Designing a nanobody against bacterial S-adenosylmethionine decarboxylase proenzyme, round by round

Our target is S-adenosylmethionine decarboxylase proenzyme from bacteria, an enzyme of polyamine synthesis; this is the chain we used, possibly a single domain: MSFAGTHLLIDLSGAENLDDLPAIETALKEAALAGGATILNSDLHHFEPNGGVSGVVILAESHITIHTWPEKGFAALDVFMCGECDPYKSIPVLKRAFKPTAIQVSESRRGLQV
Our binder is a nanobody of 121 residues, and it started as: QVQLQESGGGLVQAGGSLRLSCTYSGQTGSVFAMGWFRQAPGKERETVATIMKYSGYTQYADAVKGRFTISRDNAKDTVYLEMNSLKPEDTAVYYCASMEYIGGRIIPVNWGQGTQVTVSS

Co-folded model of the target and the binder:
């Protein structure tokens, strides 16, 4: 079966470190490297204190995105990777960085009809 | 900025063991990895071992594989280098560094003052 890439939607509940922009950016970049991806650029925005972070890490193989709600202990991510990369390898990195009490992962195979 | 302090160096006979410690503090959010480096007289500073911040993945210079172990204690903000089966060629000043992802590479950015390790035959 052929498809363009694997896209993980990841919900982290009971999570920590959700308002620390440098730490979040570091975590996403390490997650990308763990998946075998090549980092091209990143753009993350920190809202007012305790307002969370929204951002993207652009990869040669697609991207990782995040939006955090520190007041809820919740982060929504997506990890999209094509080629020989494995987005599932990003999950242990995200767990160590954000220390969630629960994680929910949904997978989509993108581009099945291509 | 990250502040780093090494300790644990000293004089030891060949075949002996030492454990180096490095405590770190400050603005550690951008730290990607921690590393131990060494510089012998008349030589360039070289990587000894590194450990990734979140995955804990380690890498070692060929010369120290199987003899040295890098590790972290998250509760104490401390990174360690356990050095076993020491050889005279391990004699050097050992430096701890915090490393960041810059320009597609993980490179040292902040350095400690260094601790002398001397291995006598």
């Amino acid at each position: 079966m052929s498809f363009a890439g694997t896209h993980l939607l990841i919900d982290l509940s009971g999570a920590e470190n959700l308002d620390d922009l440098p730490a979040i950016e570091t975590a996403l970049k390490e997650a990308a490297l763990a998946g075998g991806a090549t980092i091209l650029n990143s753009d993350l925005h920190h809202f007012e204190p305790n307002g969370g972070v929204s951002g993207v890490v652009i990869l040669a193989e697609s991207h990782i995105t995040i939006h955090t709600w520190p007041e809820k202990g919740f982060a929504a991510l997506d990890v999209f990777m094509c080629g020989e990369c494995d987005p599932y390898k990003s999950i242990p990195v995200l767990k160590r960085a954000f220390k969630p009490t629960a994680i929910q992962v949904s997978e989509s195979r993108r581009g099945l009809q291509v | 900025q990250v502040q780093l302090q090494e300790s644990g160096g000293g004089l030891v006979q060949a075949g002996g063991s030492l454990r180096l410690s490095c405590t770190y503090s400050g603005q550690t959010g951008s730290v990607f990895a921690m590393g131990w480096f060494r510089q012998a007289p008349g030589k360039e500073r070289e990587t000894v071992a590194t450990i990734m911040k979140y995955s804990g993945y380690t890498q070692y210079a060929d010369a120290v594989k199987g003899r040295f172990t890098i590790s972290r204690d998250n509760a104490k903000d401390t990174v360690y280098l356990e050095m076993n089966s020491l050889k005279p060629e391990d004699t050097a000043v050992y430096y701890c560094a915090s490393m960041e992802y810059i320009g597609g590479r993980i490179i040292p950015v902040n350095w400690g003052q260094g601790t002398q390790v001397t291995v006598s035959s």

Residues in both chains are numbered straight along the sequence shown, not by an antibody scheme. The structures are computed models, and every effect on binding reported here comes from a computed interface score, not from an experiment.

The site lies mostly on two helical stretches of the target. One runs from L21 to L33 and offers P22, A23, E25, T26, A27, K29 and E30; the other offers V93, R96 and A97. Loop residues N17 and I39 sit at the edges. It is a mixed surface, with small and greasy residues set among charged ones.

In the starting model, three binder loops met this surface. In CDR1, the backbone of G29 hydrogen-bonded to the backbone of A23 and also to T26, while F32 packed against T26, K29, E30 and L33. In CDR2, M52 leaned on E30, and Y54 covered T26, A27, E30, V93, R96 and A97, its backbone bonding to E30 and R96. The backbone of S55 bonded to the same two residues, with a further hydrogen bond to E30. In CDR3, Y101 packed against L33 and I39.

In each round, edits were made to the best design so far, and they were kept only if the prediction improved.

Round 1. The edits were M52K + Y54D + Y101H. They touched the CDR2 contact with E30, the broad tyrosine contact across both helices, and the CDR3 contact with L33 and I39. The result was a large predicted loss, and the start remained the best design so far. The model gave no reliable placement for the new side chains, so their contacts can't be read. One likely factor is that D54 swapped an aromatic ring for a negative charge near E30, but the three edits were not separated.

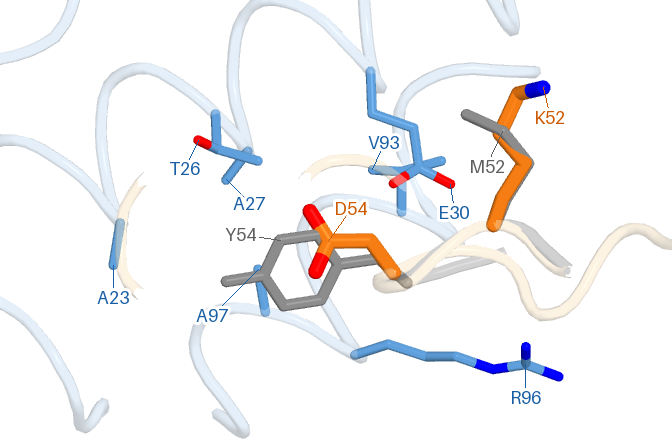
Close-up of M52K and Y54D laid onto the earlier design's pose, with the old side chains gray, the new ones orange and target residues, including E30, R96 and A97, blue. Each close-up shows one of several predicted models, with close polar atoms joined by dashes; some don't hold up in repeat predictions, and the text doesn't count them.

Round 2. Next came G29T + Y54R. G29 supplied the backbone bonds to A23 and T26, and Y54 was the wide CDR2 contact just described. Predicted binding was sharply reduced, so neither edit was carried forward. Again the modelled pose was too uncertain to show what T29 or R54 touched. Arginine has no aromatic ring to spread over the alanines, which may have contributed, though G29T could also be to blame.

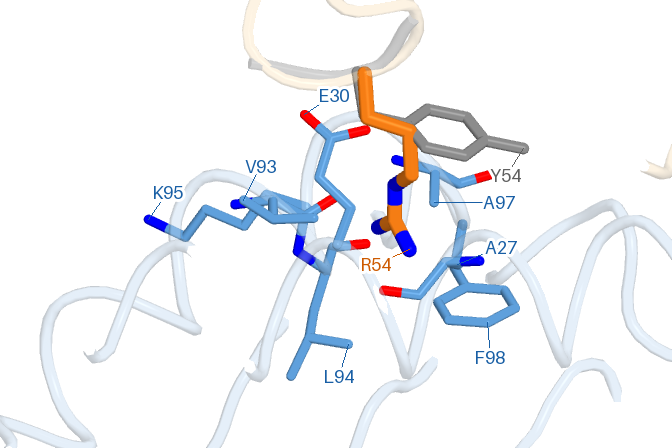
Close-up of Y54R laid onto the earlier design's pose, with target residues including A27, E30, V93 and A97.

Round 3. This round held a single edit, G56S, in CDR2. The old glycine made only slight contact with R96. The edit is expected to reduce affinity, by a plain but not extreme margin, and glycine stayed. S56 made the same slight contact with R96, so the contacts don't explain the drop.

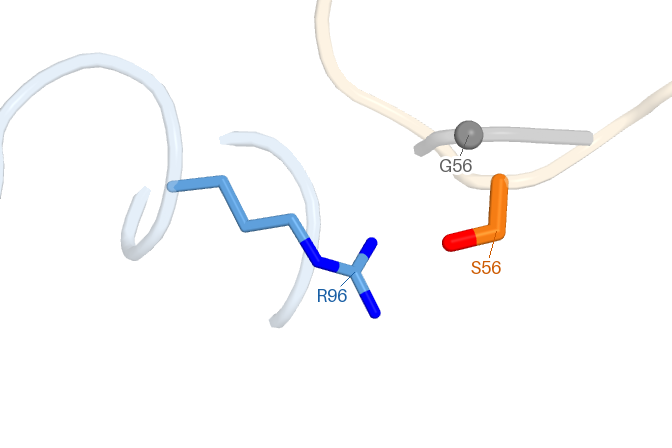
Close-up of G56S beside target residue R96.

Round 4. Here G29F + S55R + Y101A were tried together. The first replaced the glycine bonded to A23 and T26, the second the serine bonded to E30 and R96, and the third the tyrosine resting on L33 and I39. A large predicted loss followed, and the best design so far did not change. None of the new contacts could be modelled with confidence. Alanine is much smaller than tyrosine and would cover less of L33 and I39, but that is only one of three possible causes.

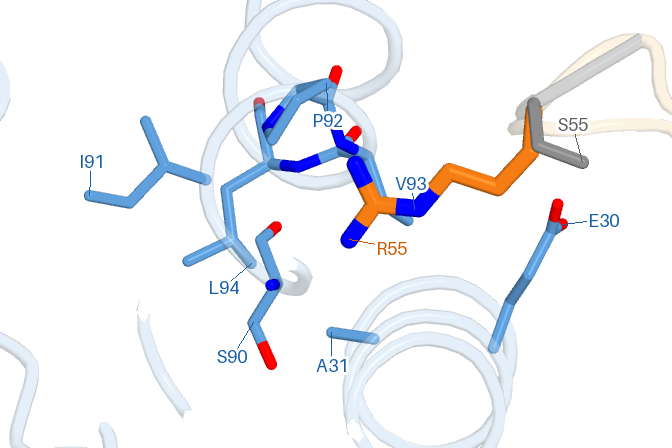
Close-up of S55R laid onto the earlier design's pose, with target residues including E30, P92 and V93.

Round 5. The edits were F32T + Y54W + S55N. F32 packed on T26, K29, E30 and L33; Y54 spanned the two helices; S55 bonded to E30 and R96. Together they are expected to reduce affinity severely, and all three were dropped. The model was unsure where the new residues sat. T32 is smaller and more polar than phenylalanine, a plausible source of lost packing near L33, yet this round can't say how W54 or N55 would fare alone.

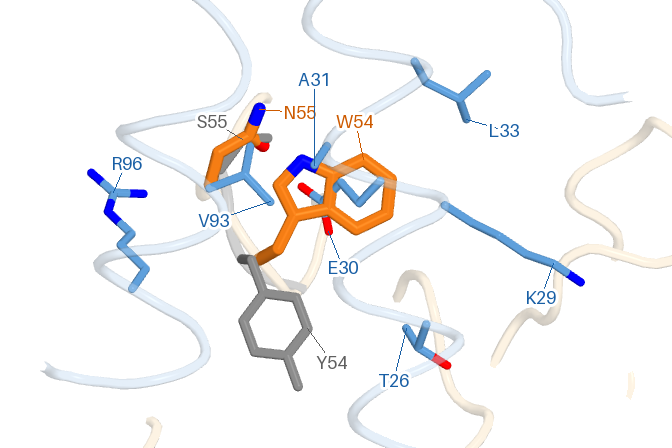
Close-up of Y54W and S55N laid onto the earlier design's pose, with target residues including T26, E30, V93 and R96.

Round 6. F32V + S55D + Y101F came next, at the CDR1 aromatic, the CDR2 serine and the CDR3 tyrosine, whose contacts were as before. Predicted binding was much reduced, and the start still stood. No dependable new contacts emerged. D55 would bring a negative charge close to E30, which probably did not help, but this round can't divide the loss among the three.

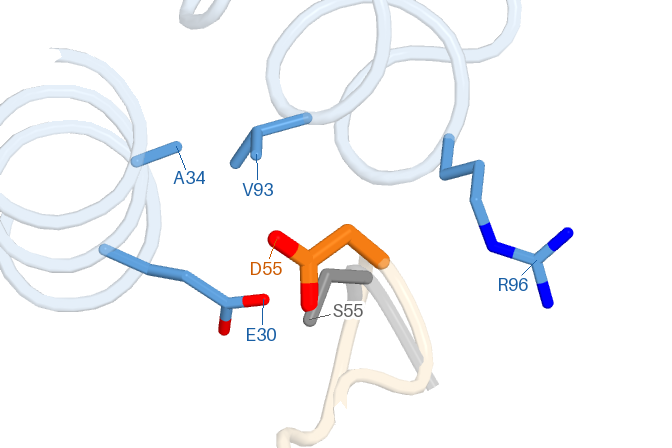
Close-up of S55D with target residues E30, A34, V93 and R96.

Round 7. The edits were G29T + V31Y + Y101W. G29 held its backbone bonds to A23 and T26, V31 only grazed T26, and Y101 packed on L33 and I39. The outcome was another large predicted loss, and nothing was carried forward. The new side chains had no trustworthy modelled position. All three edits added bulk, so crowding is a reasonable guess, without showing where it arose.

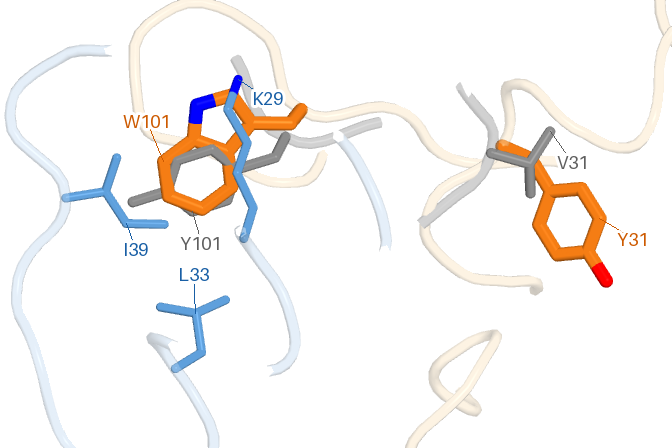
Close-up of V31Y and Y101W with target residues K29, L33 and I39.

Round 8. A single edit, S30Y, was made in CDR1. The old serine made light contact with P22 and T26. This time there was a predicted gain, and S30Y became part of the best design so far. Y30 now packed against P22. An aromatic ring offers a proline far more surface than a serine can, which probably accounts for the improvement.

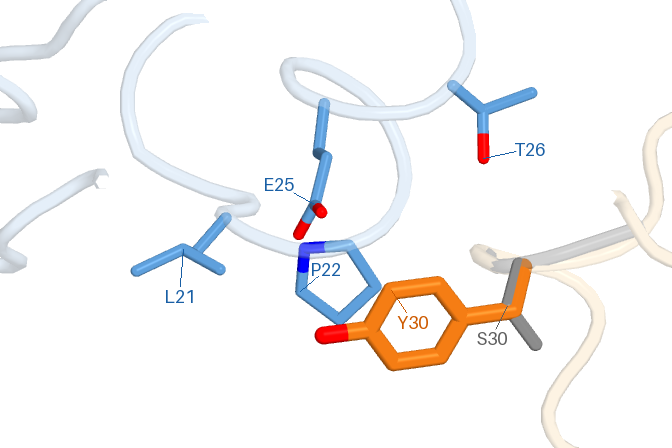
Close-up of S30Y with target residues L21, P22, E25 and T26.

Round 9. Also in CDR1, F32Y was tested alone. F32 was packed on T26, K29, E30 and L33. It is expected to reduce affinity strongly, so phenylalanine was kept. Y32 still packed on T26 and K29 but no longer on E30 or L33. The two side chains differ by one hydroxyl, so the likely problem is a polar group added where a greasy ring was preferred.

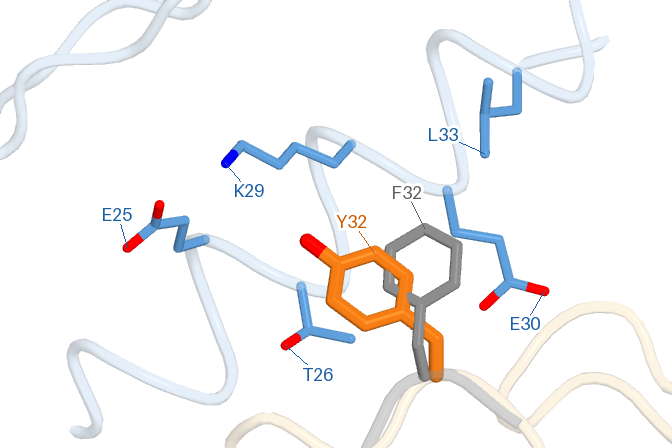
Close-up of F32Y with target residues E25, T26, K29, E30 and L33.

Round 10. Three edits, F32W + M52N + Y54I, went in together. F32 had its usual four partners, M52 packed on E30, and Y54 at this stage packed on A27, E30, R96 and A97, with its backbone bonded to E30 and R96. Predicted binding fell by a large margin, and the best design so far stayed put. The new contacts could not be resolved. N52 and I54 are both smaller than the residues they replaced and may have covered less of the helix, while the share due to W32 is unknown.

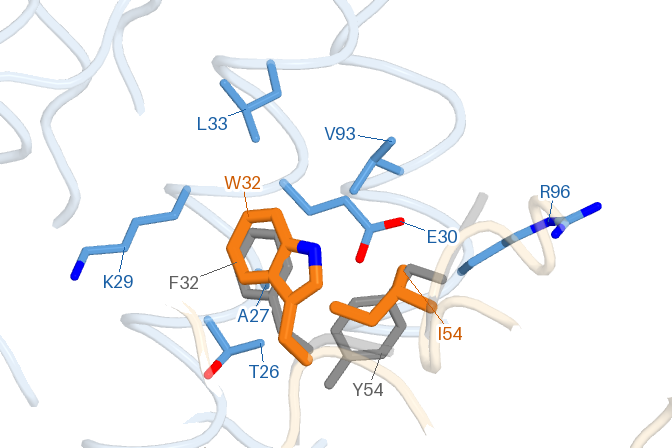
Close-up of F32W and Y54I with target residues including T26, K29, E30, L33 and R96.

Round 11. K53R in CDR2 was paired with G104N in CDR3. K53 lightly touched T26 and E30, and G104 had no lasting contact with the target. Predicted binding was improved, and both edits were carried forward. R53 lightly touched A23 as well as T26 and E30, and N104 grazed I39. Arginine keeps the positive charge near E30 and has a larger head group, which may help, but the pair was never split.

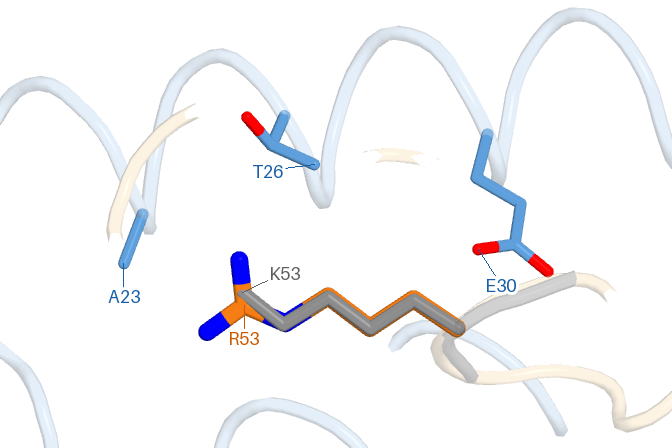
Close-up of K53R with target residues A23, T26 and E30.

Round 12. The single edit was V31I, in CDR1, where valine only grazed T26. Predicted binding was essentially unchanged, so the edit was not adopted. I31 made the same slight contact, and R53 gained a hydrogen bond to T26 without any visible benefit to the ranking. Valine and isoleucine are close greasy relatives, so a neutral result is unsurprising.

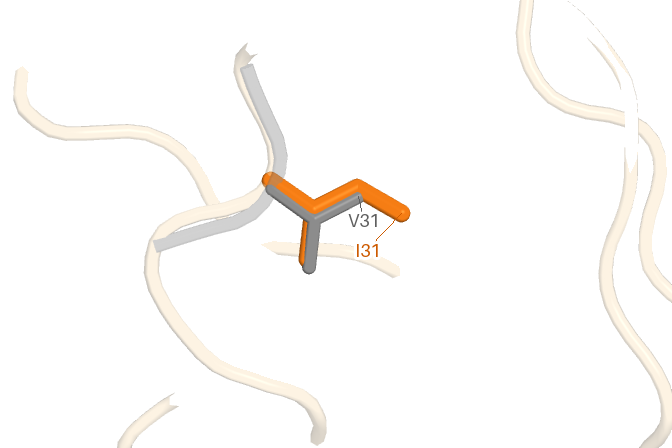
Close-up of V31I, with no target residue close enough to be drawn.

Round 13. G29I tested CDR1 glycine by itself. In the current model, the backbone of G29 bonded to T26. A large predicted loss resulted, and glycine remained. The model no longer placed this residue reliably. Glycine has no side chain, whereas isoleucine is bulky, so there was probably no room for it against the helix.

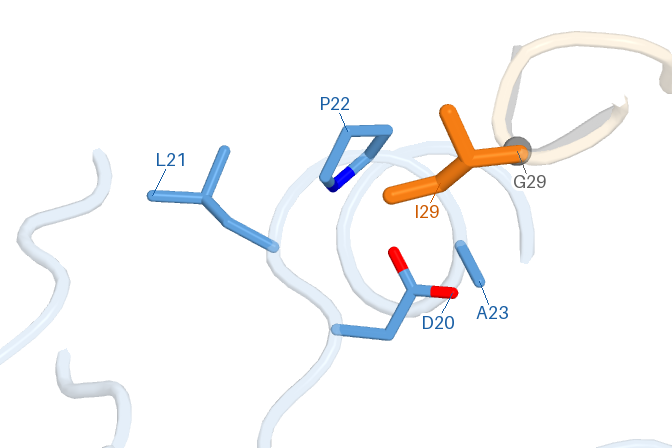
Close-up of G29I laid onto the earlier design's pose, with target residues D20, L21, P22 and A23.

Round 14. Y54F removed only the hydroxyl from the central CDR2 tyrosine, which packed on T26, A27, E30, V93, R96 and A97 and bonded through its backbone to E30 and R96. The prediction barely moved, and tyrosine was retained. F54 kept most of that packing, losing V93 and the backbone bond to R96. It seems the aromatic ring matters more here than the hydroxyl.

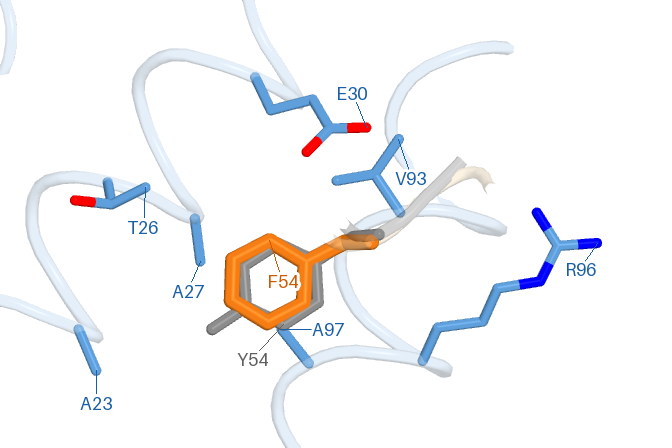
Close-up of Y54F with target residues including T26, A27, E30, R96 and A97.

Round 15. V31I + Y54W + Y57V were combined. V31 grazed T26, Y54 had the contacts just listed, and Y57, also in CDR2, had no steady contact with the target. The trio brought a predicted gain, and all three edits entered the best design so far. W54 packed on A23, A27, E30 and A97, with a hydrogen bond to T26 and a backbone bond to E30. I31 still only grazed T26, and V57 touched nothing steadily. Elsewhere, Y30 reached E25, while G29 lost its backbone bond to T26. Tryptophan's larger ring suits the small alanines, a likely contributor; V31I alone had been neutral, but Y57V was never isolated.

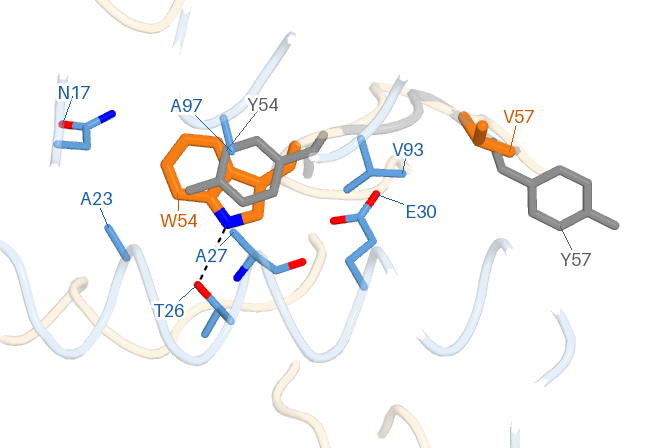
Close-up of Y54W and Y57V with target residues including N17, A23, T26, A27, E30 and A97.

Round 16. Y30W + R53Y followed. Y30 now packed on P22 and E25 and hydrogen-bonded to E25; R53 lightly touched A23, T26 and E30. The pair is expected to reduce affinity, a plain loss, and both were rejected. W30 packed on P22, E25 and T26 but lacked the bond to E25, and Y53 grazed only E30. Losing that bond, or the positive charge near E30, could explain the result; the round doesn't tell us which.

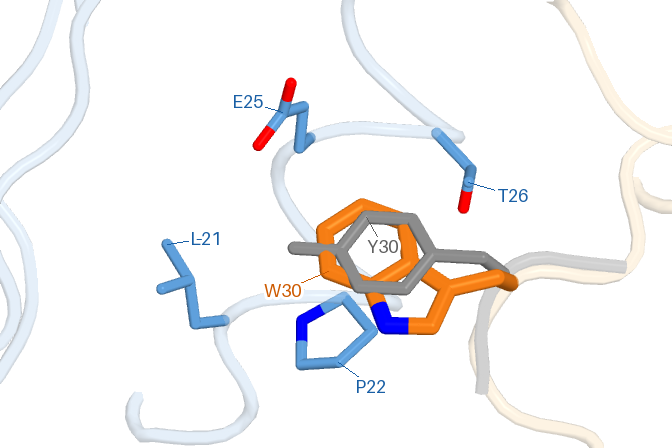
Close-up of Y30W with target residues L21, P22, E25 and T26.

Round 17. G29S + F32Y were both in CDR1. G29 now made only light contact with P22, A23 and T26, while F32 packed on T26, K29, E30 and L33. Predicted binding was reduced by a wide margin, and the best design so far was untouched. S29 packed on P22, but Y32 again lost E30 and L33. F32Y alone had already caused a large loss, so it may suffice as the cause, leaving G29S unjudged.

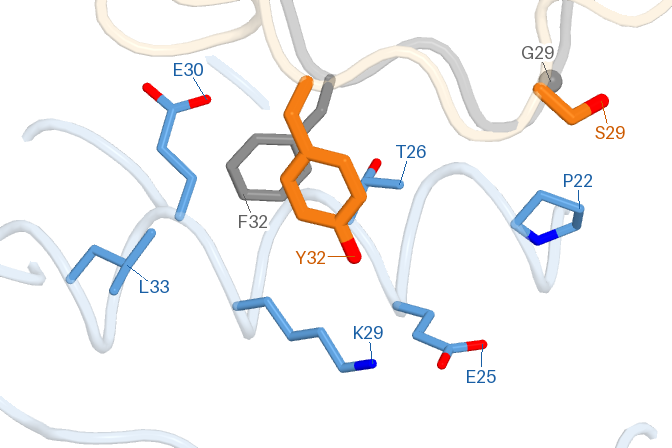
Close-up of G29S and F32Y with target residues including P22, T26, K29, E30 and L33.

Round 18. Y30N replaced the CDR1 tyrosine that packed on P22 and E25 and bonded to E25. The outcome was a plain predicted loss, so tyrosine stayed. N30 only brushed P22 and T26. Asparagine is small and has no ring, which fits the weaker cover over the proline.

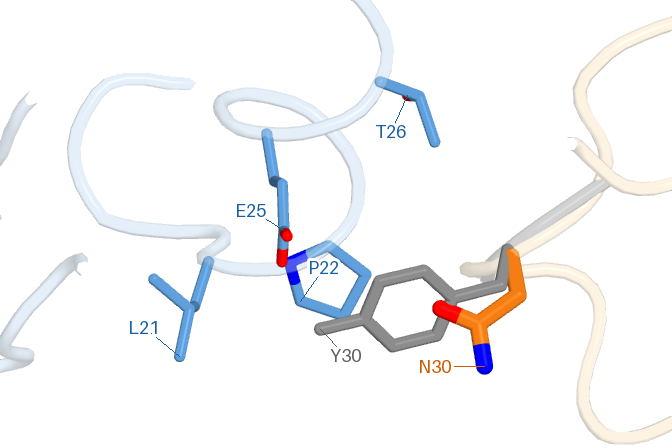
Close-up of Y30N with target residues L21, P22, E25 and T26.

The overall best is therefore the design from round 15, which carries S30Y, V31I, K53R, Y54W, Y57V and G104N and is predicted to bind far better than the start: QVQLQESGGGLVQAGGSLRLSCTYSGQTGYIFAMGWFRQAPGKERETVATIMRWSGVTQYADAVKGRFTISRDNAKDTVYLEMNSLKPEDTAVYYCASMEYIGNRIIPVNWGQGTQVTVSS

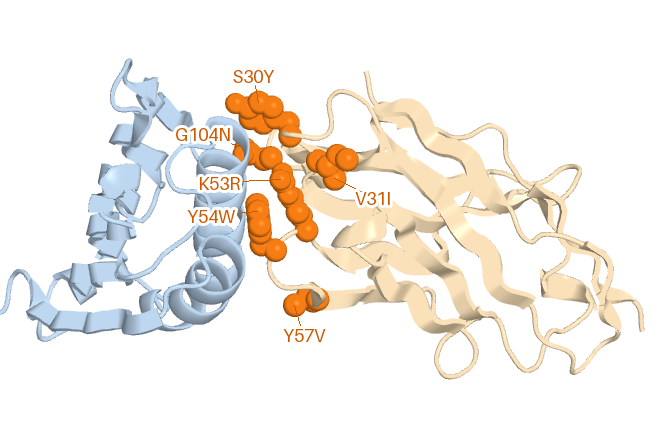
The whole final complex, with the target pale blue, the binder pale orange and the side chains that differ from the start shown as orange spheres.

So what does this target want from a binder, as far as the predictions go? They favor an aromatic residue at 54, lying over A23, A27, E30 and A97. Tyrosine and phenylalanine ranked alike, and tryptophan was part of a winning set, though it also appeared in a losing one. Aspartate, arginine and isoleucine there appeared only in losing combinations. At 32 they favor phenylalanine: even one added hydroxyl was costly. At 30 they favor tyrosine, which covers P22 and can bond to E25; serine and asparagine ranked lower, and tryptophan lost in a pair.

Position 29 is best left as glycine. Isoleucine alone was heavily penalized, and no other replacement was tested cleanly. G56 also looks worth keeping, for reasons the contacts don't show. At 53, arginine near E30 belongs to the best design, but its own share is unproven. M52, S55 and Y101 kept their contacts with E30, with E30 and R96, and with L33 and I39; every change there came within a losing group, so leaving them alone is the cautious choice, not a demonstrated rule. Position 31 tolerates valine or isoleucine, and the roles of V57 and N104 remain open.

In short, the predictions favor broad aromatic cover over the small and greasy parts of the helices, and they advise against bulk at 29 or extra polarity at 32.